A histidine at the end of a helix is the landmark of this site on the target, a chromosomal replication initiator DnaA C-terminal domain-containing protein from a Desulfobacteraceae bacterium. Around it lie hydrophobic side chains and several arginines. The binder is a 122-residue nanobody. All structures and binding outcomes here are model predictions, and experiments might show something different.

Target sequence: MERRYQLEAMGYDFNTIVERISRIFKIAVKYILSPGKQPERVTARSVLAYWAVRELGISGTNIGKRLRISQSAVSRAVQRGEQLVSEHRLFLYDTRNA

Starting nanobody: QVQLQESGGGLVQAGGSLRLSCAASGTISSIFLMGWYRQAPGKERELVAGIILNVKTIYADSVKGRFTISRDNAKNTVYLQMNSLKPEDTAVYYCAVALRYRGDNLDEADYWGQGTQVTVSS

In silico complex, binder last:
């Protein structure tokens, strides 16, 4: 709960996480947000769903509407996104201290 | 630990083609980036082509349209098809694997192959 408000105070929102994912995956923002079955799109959208739900507290229903996928698909995407972030140490914001 | 074995380098005339292979062995978990770097004498090592999270191919501008990276998931092997080769492509080519994201600059990796020489004569 407190993390969501800290991220909002730092200026993070849905759009900034999409921009971060665009840089990680080297694909355009509009490509991430549009529907499609390409593996890079689906994988990027999984990380997006994870960060949006777990970091920003956006509801799974809202994310499902934005990405045009069912709530069960959102749940699977969040789980997959969590795995990707953990395994590869993807970070939402850049710290120069590491 | 991951070990990388390159093959397919050699001497070729300008306009020719070569296909490089890199087989990854050892304990292989999820890979963030697998791909090819090259280093010419007196130059900095540069990313040539890579596959991010096994889903997104990327290329240096200097090789776009001439080089194609691909991966055989069953064999943990990546290939670099190099067509329309130029003398400027002469370099040692290294296979590399990064297990984790280290920022937007893709100049670091966890594991490196020994390198294979590609020489393009004019």
């Amino acid at each position: 709960m407190e993390r969501r408000y800290q991220l909002e105070a730092m200026g993070y929102d849905f759009n900034t996480i999409v921009e971060r994912i665009s840089r990680i995956f080297k694909i355009a923002v509009k490509y991430i947000l549009s529907p499609g079955k390409q593996p890079e799109r689906v994988t990027a959208r999984s990380v997006l769903a994870y960060w949006a739900v777990r970091e920003l507290g956006i509801s799974g229903t809202n994310i499902g509407k934005r990405l045009r996928i069912s709530q069960s698909a959102v749940s699977r995407a969040v789980q997959r996104g969590e795995q990707l972030v953990s395994e590869h140490r993807l970070f939402l914001y850049d710290t120069r201290n590491a | 630990q991951v070990q990388l074995q390159e093959s397919g380098g050699g001497l070729v005339q300008a306009g020719g083609s070569l296909r490089l292979s890199c087989a990854a062995s050892g304990t292989i978990s999820s890979i963030f980036l697998m791909g090819w770097y090259r280093q010419a004498p007196g130059k900095e090592r540069e990313l040539v082509a890579g596959i991010i999270l096994n889903v997104k191919t990327i290329y240096a501008d200097s090789v776009k349209g001439r080089f194609t990276i691909s991966r055989d998931n069953a064999k943990n092997t990546v290939y670099l098809q190099m067509n329309s080769l130029k003398p400027e492509d002469t370099a040692v080519y290294y296979c590399a694997v990064a297990l984790r994201y280290r920022g937007d600059n893709l100049d670091e990796a966890d594991y490196w192959g020994q390198g294979t020489q590609v020489t393009v004569s004019s």

Numbering runs sequentially along each chain and follows no antibody scheme. At the start, all three binder CDRs meet that histidine, target His88. In CDR3, Tyr101 lies against target Ile24, Leu90 and Phe91, while Asp104 pairs with target Arg20 and Arg23. Each candidate is built on and compared with the reference, the best design so far, which is initially the starting nanobody.

Candidate 1 has phenylalanine in place of Leu53, glutamine in place of Arg100, arginine in place of Tyr101 and lysine in place of Asp104. It is predicted to bind far worse, and the model cannot place it reliably. Two positive side chains replace the partners of target Arg20 and Arg23, so repulsion is a plausible contributor.

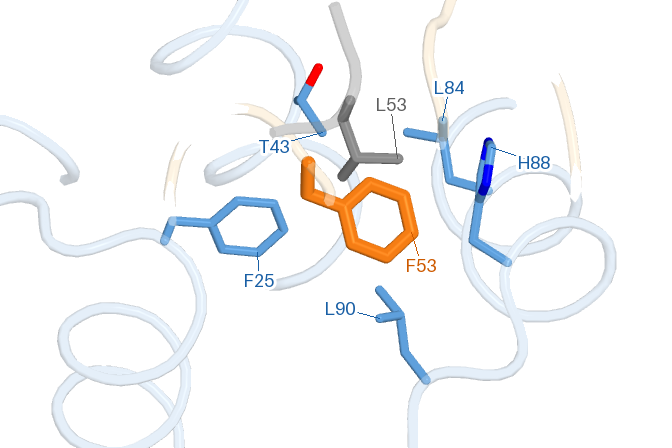
Phenylalanine in place of Leu53 near target Phe25 and His88, with the old side chain gray, the new one orange and target residues blue. Here and below, any dashes link polar atoms that lie close in one sampled model; the text counts only contacts that most of the models share.

With tryptophan in place of Ser30 and isoleucine in place of Leu53, candidate 2 is predicted to bind worse. In CDR1, serine's hydrogen bond to target His88 gives way to packing against Glu87. Binder Phe32, Leu99 and Arg100 also lose contacts with the histidine, although Ile31 gains one. Ile53 keeps the leucine's partners, suggesting that the bulky tryptophan is the disturbance.

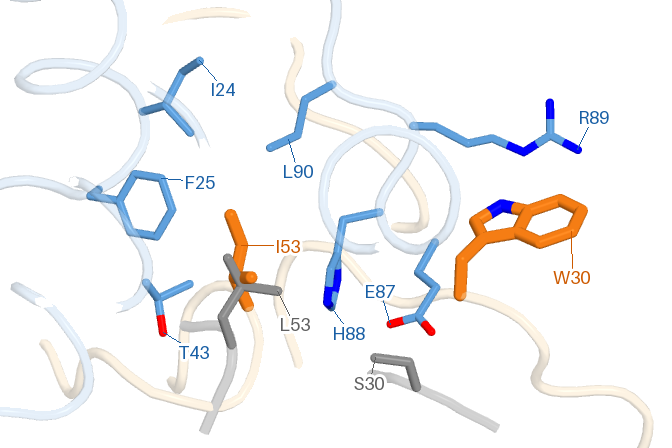
Isoleucine in place of Leu53 and tryptophan in place of Ser30, with target Phe25, Glu87 and His88.

Candidate 3 puts arginine in place of Leu99 and methionine in place of Asp104, and is less likely to bind, by the model. Position 99 keeps its backbone hydrogen bond to target His88. Methionine still rests on target Arg23 but loses both salt bridges and the backbone bond to Lys26, which probably explains the decline. Binder Tyr101 also loses its bond to target Arg20.

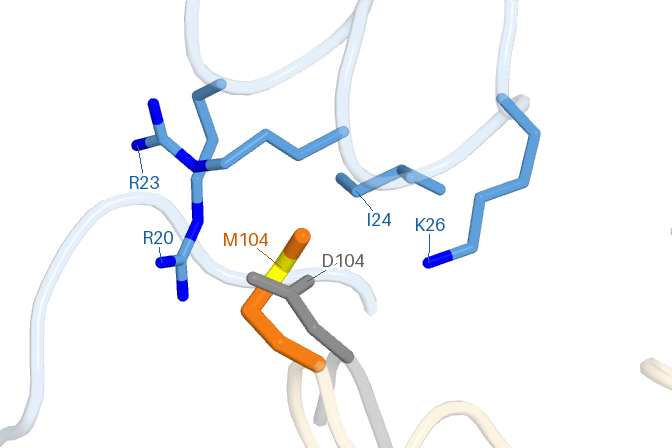
Methionine in place of Asp104, beside target Arg20, Arg23 and Lys26.

Threonine in place of Ser30 and leucine in place of Tyr101 give candidate 4, which is predicted to bind worse. Threonine finds a hydrogen bond to the backbone of target Glu87. Leucine retains only target Ile24, giving up the tyrosine's packing with Leu90 and Phe91 and its bonds to Arg20 and His88. It seems too short to span this patch.

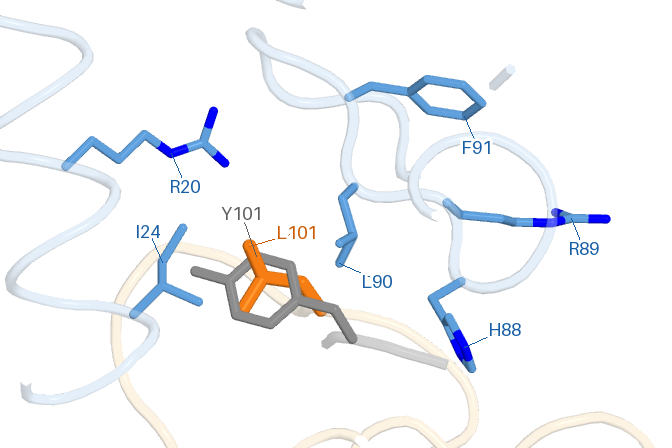
Leucine in place of Tyr101, among target Arg20, Ile24, Leu90 and Phe91.

Candidate 5 combines methionine in place of Ile52, glycine in place of Arg100, histidine in place of Tyr101 and valine in place of Gly103. By the model, it is far less likely to bind. No dependable complex emerges. Histidine may cover the tyrosine's hydrophobic patch poorly, and adding one glycine while removing another could reshape CDR3.

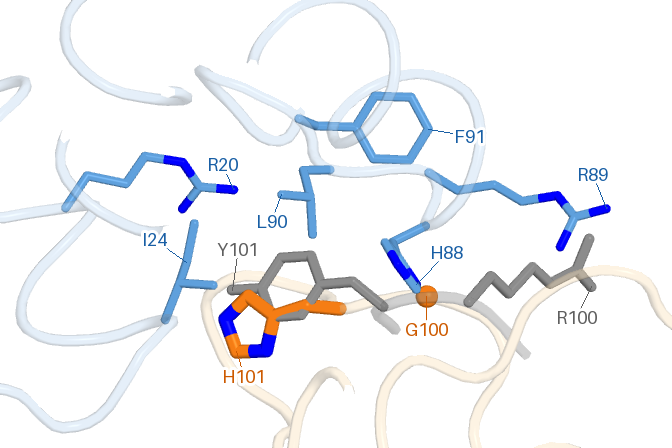
Histidine in place of Tyr101 and glycine in place of Arg100, near target Ile24, His88 and Arg89.

Candidate 6, with arginine in place of Lys56 and tyrosine in place of Leu99, is predicted to bind about as well as the reference. In CDR2, arginine keeps the lysine's contacts with target Ile27 and Glu40 and adds hydrogen bonds to the backbone of Phe25 and Lys26. Position 99 still bonds through its backbone. The added bonds bring no clear gain, and neither mutation is kept.

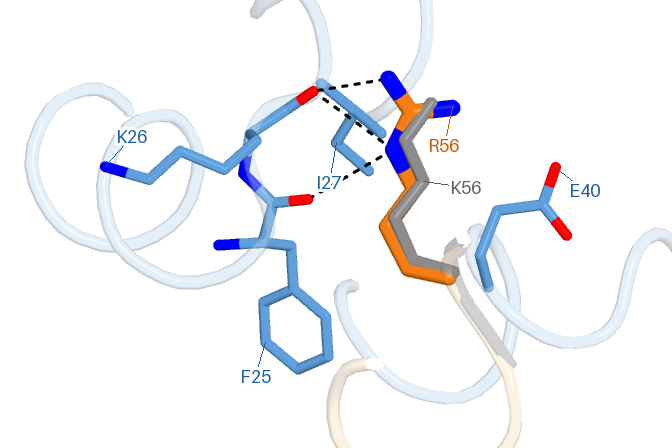
Arginine in place of Lys56, with target Phe25, Lys26, Ile27 and Glu40.

Candidate 7 pairs arginine in place of Lys56 with isoleucine in place of Arg100 and is predicted to bind better. Arg56 bonds to the backbone of target Lys26. Isoleucine preserves packing against target His88 and Arg89 while removing a positive charge beside the latter. Relief of repulsion is a likely reason, though neither mutation is tested alone. This becomes the reference.

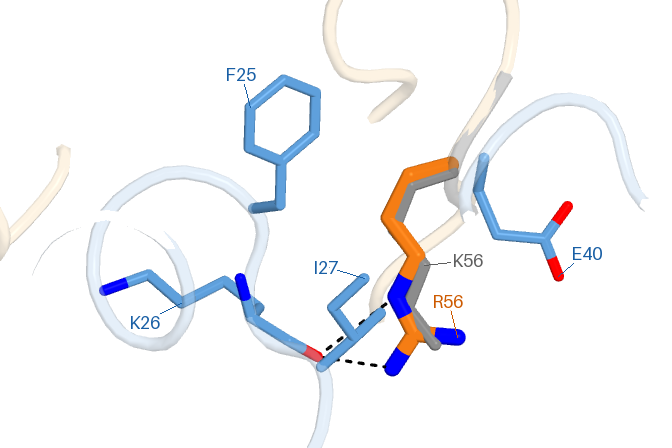
Arginine in place of Lys56, beside target Lys26, Ile27 and Glu40.

Leucine in place of Ile58 and tyrosine in place of Ile100 leave predicted binding about level in candidate 8. Leucine lies against target Lys26, and tyrosine against His88 and Arg89, just as their predecessors do. Both positions appear to tolerate another uncharged shape. The reference stays.

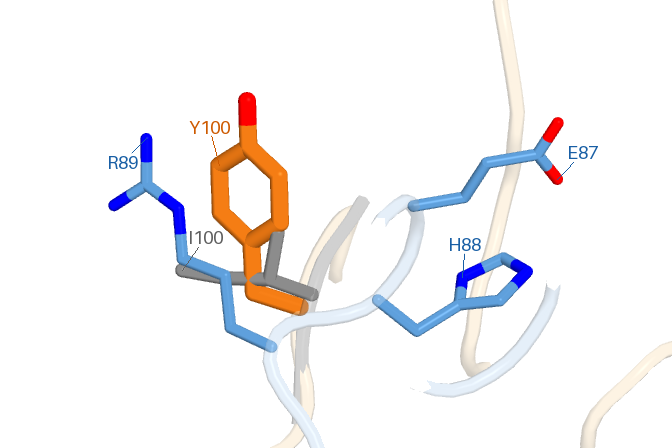
Tyrosine in place of Ile100, next to target Glu87, His88 and Arg89.

Candidate 9 carries tyrosine in place of Val55, isoleucine in place of Tyr101, valine in place of Gly103 and glutamate in place of Asp104. It is predicted to bind far worse, with no trustworthy arrangement on the target. The ring at 101 is gone, and tyrosine may crowd the spot where valine meets target Pro39, Glu40 and Thr43. These effects cannot be separated.

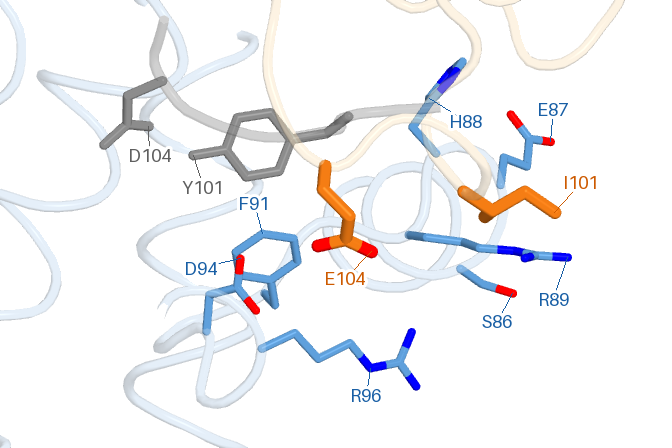
Isoleucine in place of Tyr101 and glutamate in place of Asp104, overlaid on the reference pose with target His88, Arg89 and Phe91.

In candidate 10, the mutations are tyrosine in place of Phe32, methionine in place of Leu99, aspartate in place of Tyr101 and proline in place of Gly103. Binding is far less likely, by the model, and the geometry is uncertain. Aspartate would put a charge against target Ile24, Leu90 and Phe91, which is probably costly, while proline may constrain the loop.

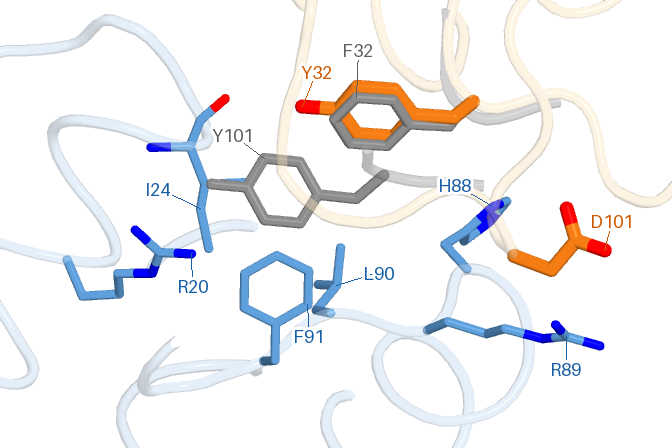
Aspartate in place of Tyr101 and tyrosine in place of Phe32, overlaid on the reference pose near target Ile24, Leu90 and Phe91.

Candidate 11 has arginine in place of Ile100 and glutamine in place of Gly103, and is predicted to bind worse. Where isoleucine sits against target His88 and Arg89, arginine only grazes them, consistent with renewed repulsion. Glutamine makes little contact. Binder Phe32 and Leu99 lose contacts with target His88, and Tyr101 loses its bond to target Arg20.

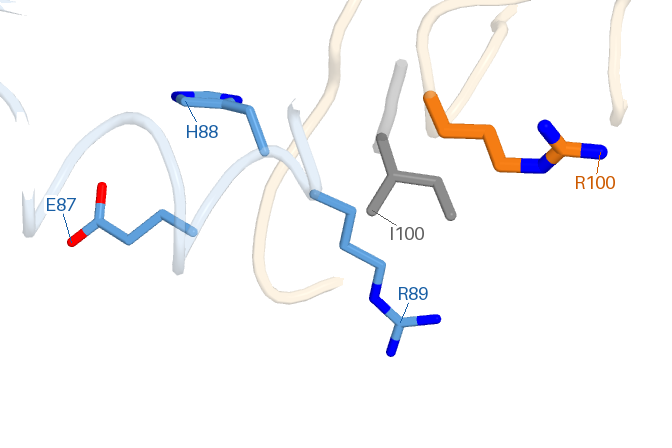
Arginine in place of Ile100, beside target Glu87, His88 and Arg89.

Candidate 12 brings together isoleucine in place of Leu53, leucine in place of Ile58, glutamine in place of Leu99 and tyrosine in place of Ile100. It is more likely to bind, by the model. Tyr100 adds a hydrogen bond to target Arg89, and binder Ser30 engages target Glu87. Positions 53 and 58 keep their partners, while 99 loses its bond to target His88. Since Leu58 and Tyr100 together are neutral in candidate 8, the gain presumably involves Ile53 or Gln99. All four carry forward.

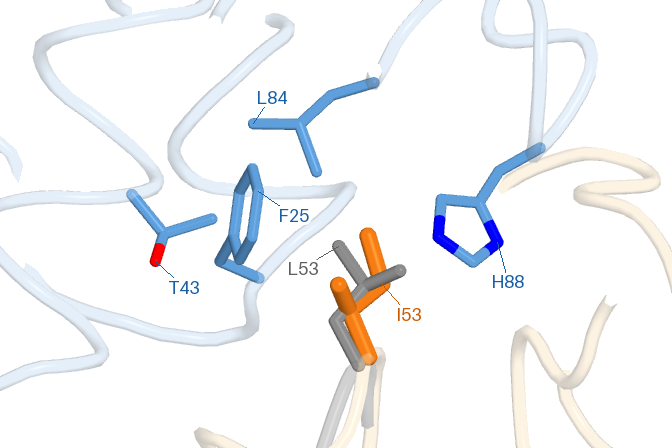
Isoleucine in place of Leu53, among target Phe25, Thr43, Leu84 and His88.

Valine in place of Phe32, arginine in place of Tyr100, lysine in place of Arg102 and leucine in place of Gly103 make up candidate 13. It is predicted to bind far worse, and the model settles on no clear complex. Valine may fall short of target Ile24 and Leu90, and a positive charge returns beside target Arg89.

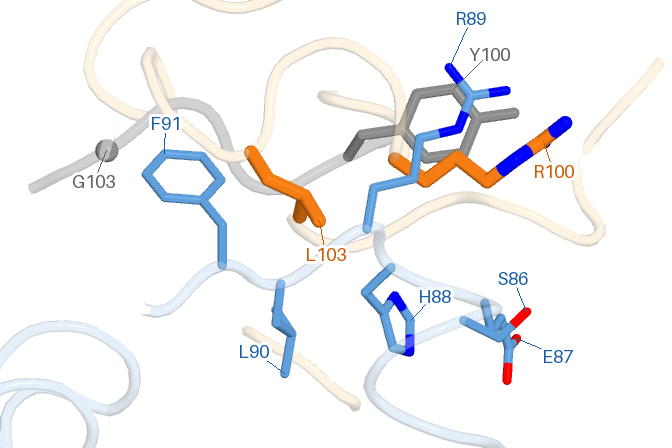
Arginine in place of Tyr100 and leucine in place of Gly103, overlaid on the reference pose near target His88, Arg89 and Phe91.

Candidate 14, with phenylalanine in place of Tyr101 and histidine in place of Arg102, is predicted to bind worse. Phenylalanine preserves the hydrophobic contacts and the backbone bond to target His88, but has no hydroxyl to bond with Arg20. Position 102 keeps its backbone bond to target Arg96, so the missing hydroxyl is the likelier cause.

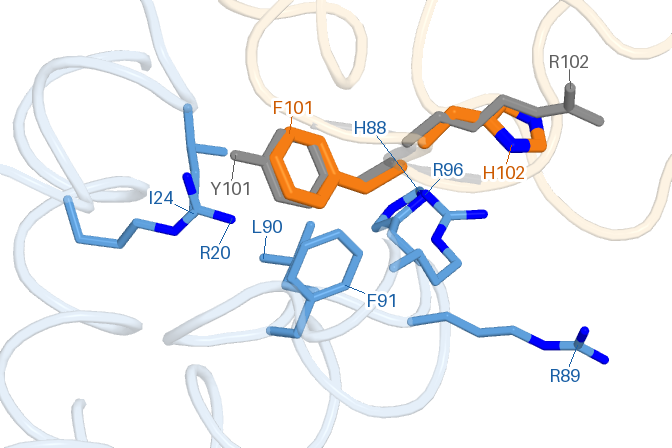
Phenylalanine in place of Tyr101 and histidine in place of Arg102, with target Arg20, Phe91 and Arg96.

With leucine in place of Ala98 and tyrosine in place of Leu106, candidate 15 is predicted to bind better. In CDR3, Tyr106 keeps the packing against target Lys26 and adds a hydrogen bond to the backbone of Ile24, which a leucine side chain cannot make. Leu98 has no consistent target contact, though it could influence the loop's shape. Both mutations enter the reference.

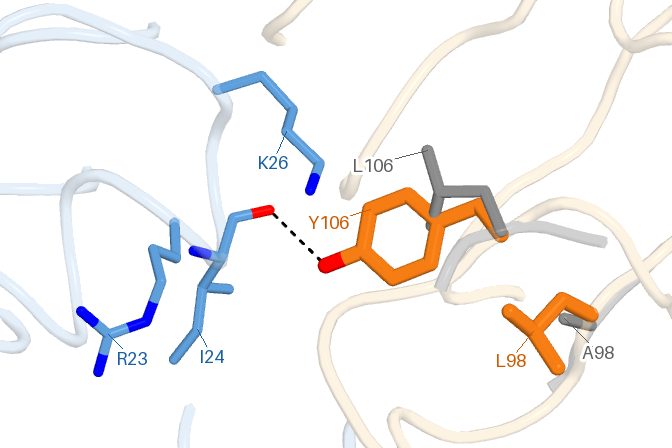
Tyrosine in place of Leu106 and leucine in place of Ala98, with target Arg23, Ile24 and Lys26.

Candidate 16 puts leucine in place of Phe32 and isoleucine in place of Arg56. By the model, it is less likely to bind. Leucine touches target His88 but no longer reaches Ile24 or Leu90. Isoleucine lies against target Phe25 and Glu40 but cannot supply arginine's hydrogen bonds to the target backbone. Either loss could matter.

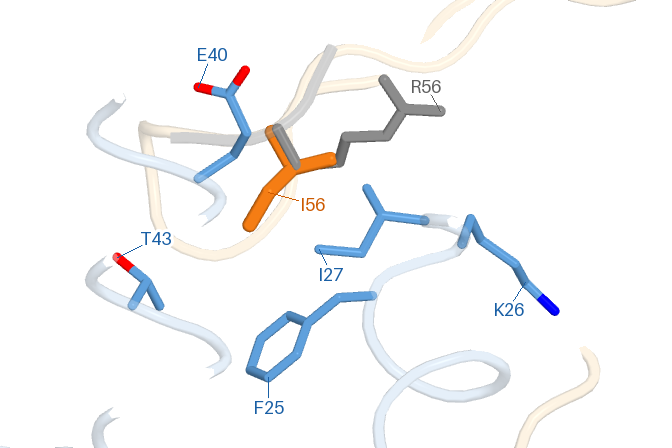
Isoleucine in place of Arg56, near target Phe25, Lys26, Ile27 and Glu40.

Aspartate in place of Arg56 and phenylalanine in place of Tyr101 give candidate 17, which is predicted to bind far worse. Its placement is too uncertain to show contacts. The decline exceeds that of candidate 14, which also has Phe101, suggesting an added cost from aspartate, perhaps through lost backbone bonds and repulsion from target Glu40.

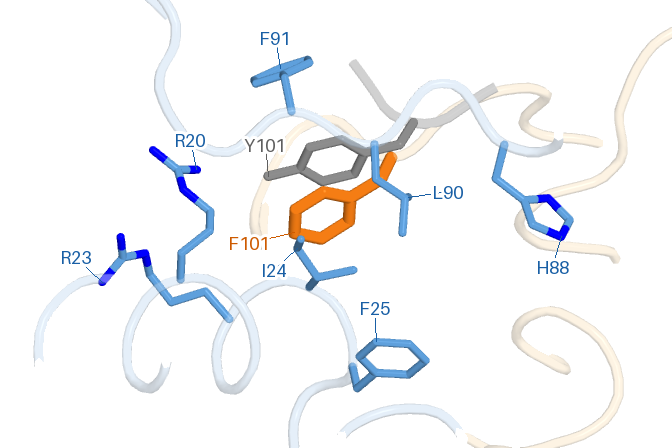
Phenylalanine in place of Tyr101, overlaid on the reference pose with target Arg20, Ile24, Leu90 and Phe91.

Candidate 18 has histidine in place of Phe32, lysine in place of Tyr100, glycine in place of Arg102 and tryptophan in place of Tyr106. It is far less likely to bind, by the model, and yields no reliable structure of the complex. Possible causes include a polar ring against target Ile24 and Leu90, a positive charge near Arg89, and loss of the hydroxyl at binder position 106.

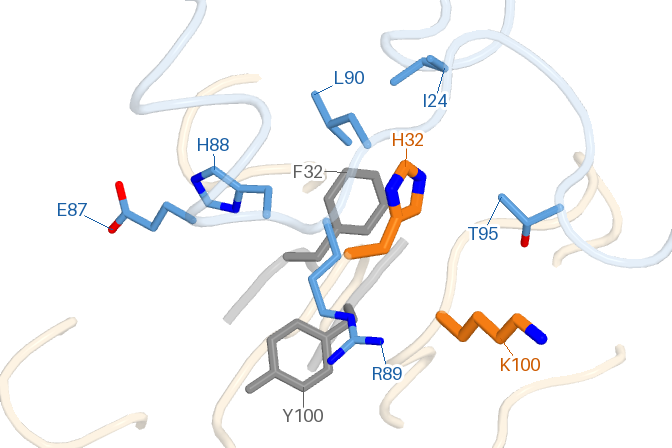
Histidine in place of Phe32 and lysine in place of Tyr100, near target Ile24, His88, Arg89 and Leu90.

The best design overall is candidate 15, which is predicted to bind far better than the start and has a confidently modelled interface. Its new residues are Ile53, Arg56, Leu58, Leu98, Gln99, Tyr100 and Tyr106.

Final nanobody: QVQLQESGGGLVQAGGSLRLSCAASGTISSIFLMGWYRQAPGKERELVAGIIINVRTLYADSVKGRFTISRDNAKNTVYLQMNSLKPEDTAVYYCAVLQYYRGDNYDEADYWGQGTQVTVSS

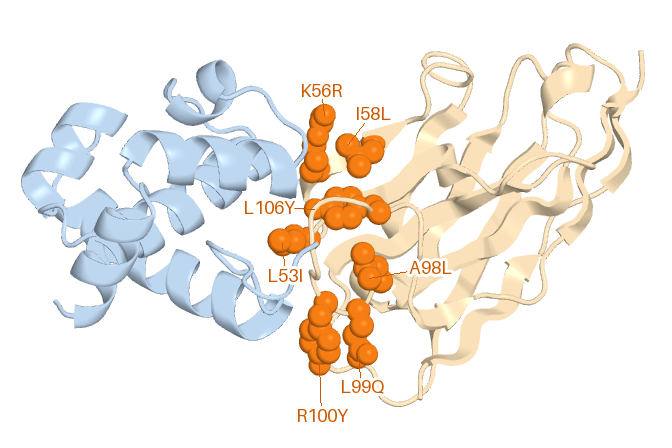
The whole final complex, with the target pale blue, the binder pale orange and side chains that differ from the start as orange spheres.

The predictions favor a binder that surrounds target His88, covers the neighbouring hydrophobic patch and complements the arginines. Tyrosine at binder position 101 appears central, with its ring on target Ile24, Leu90 and Phe91 and its hydroxyl at Arg20. Every candidate that replaces it is predicted to bind worse, although each carries other mutations. Aspartate at 104 supplies the charge for target Arg20 and Arg23, while phenylalanine at 32, an aliphatic residue at 53 and a small polar residue at 30 enclose the histidine.

Around that core, the favored design has an uncharged packing residue at 100, where isoleucine and tyrosine both serve, and hydrogen bonds to the target backbone from arginine at 56 and tyrosine at 106. The predictions argue against positive charge at 100, 101 or 104, an acid at 56, and smaller side chains at 32 or 101. Binder Gly103 is also best left alone, though that evidence comes only from combined mutations.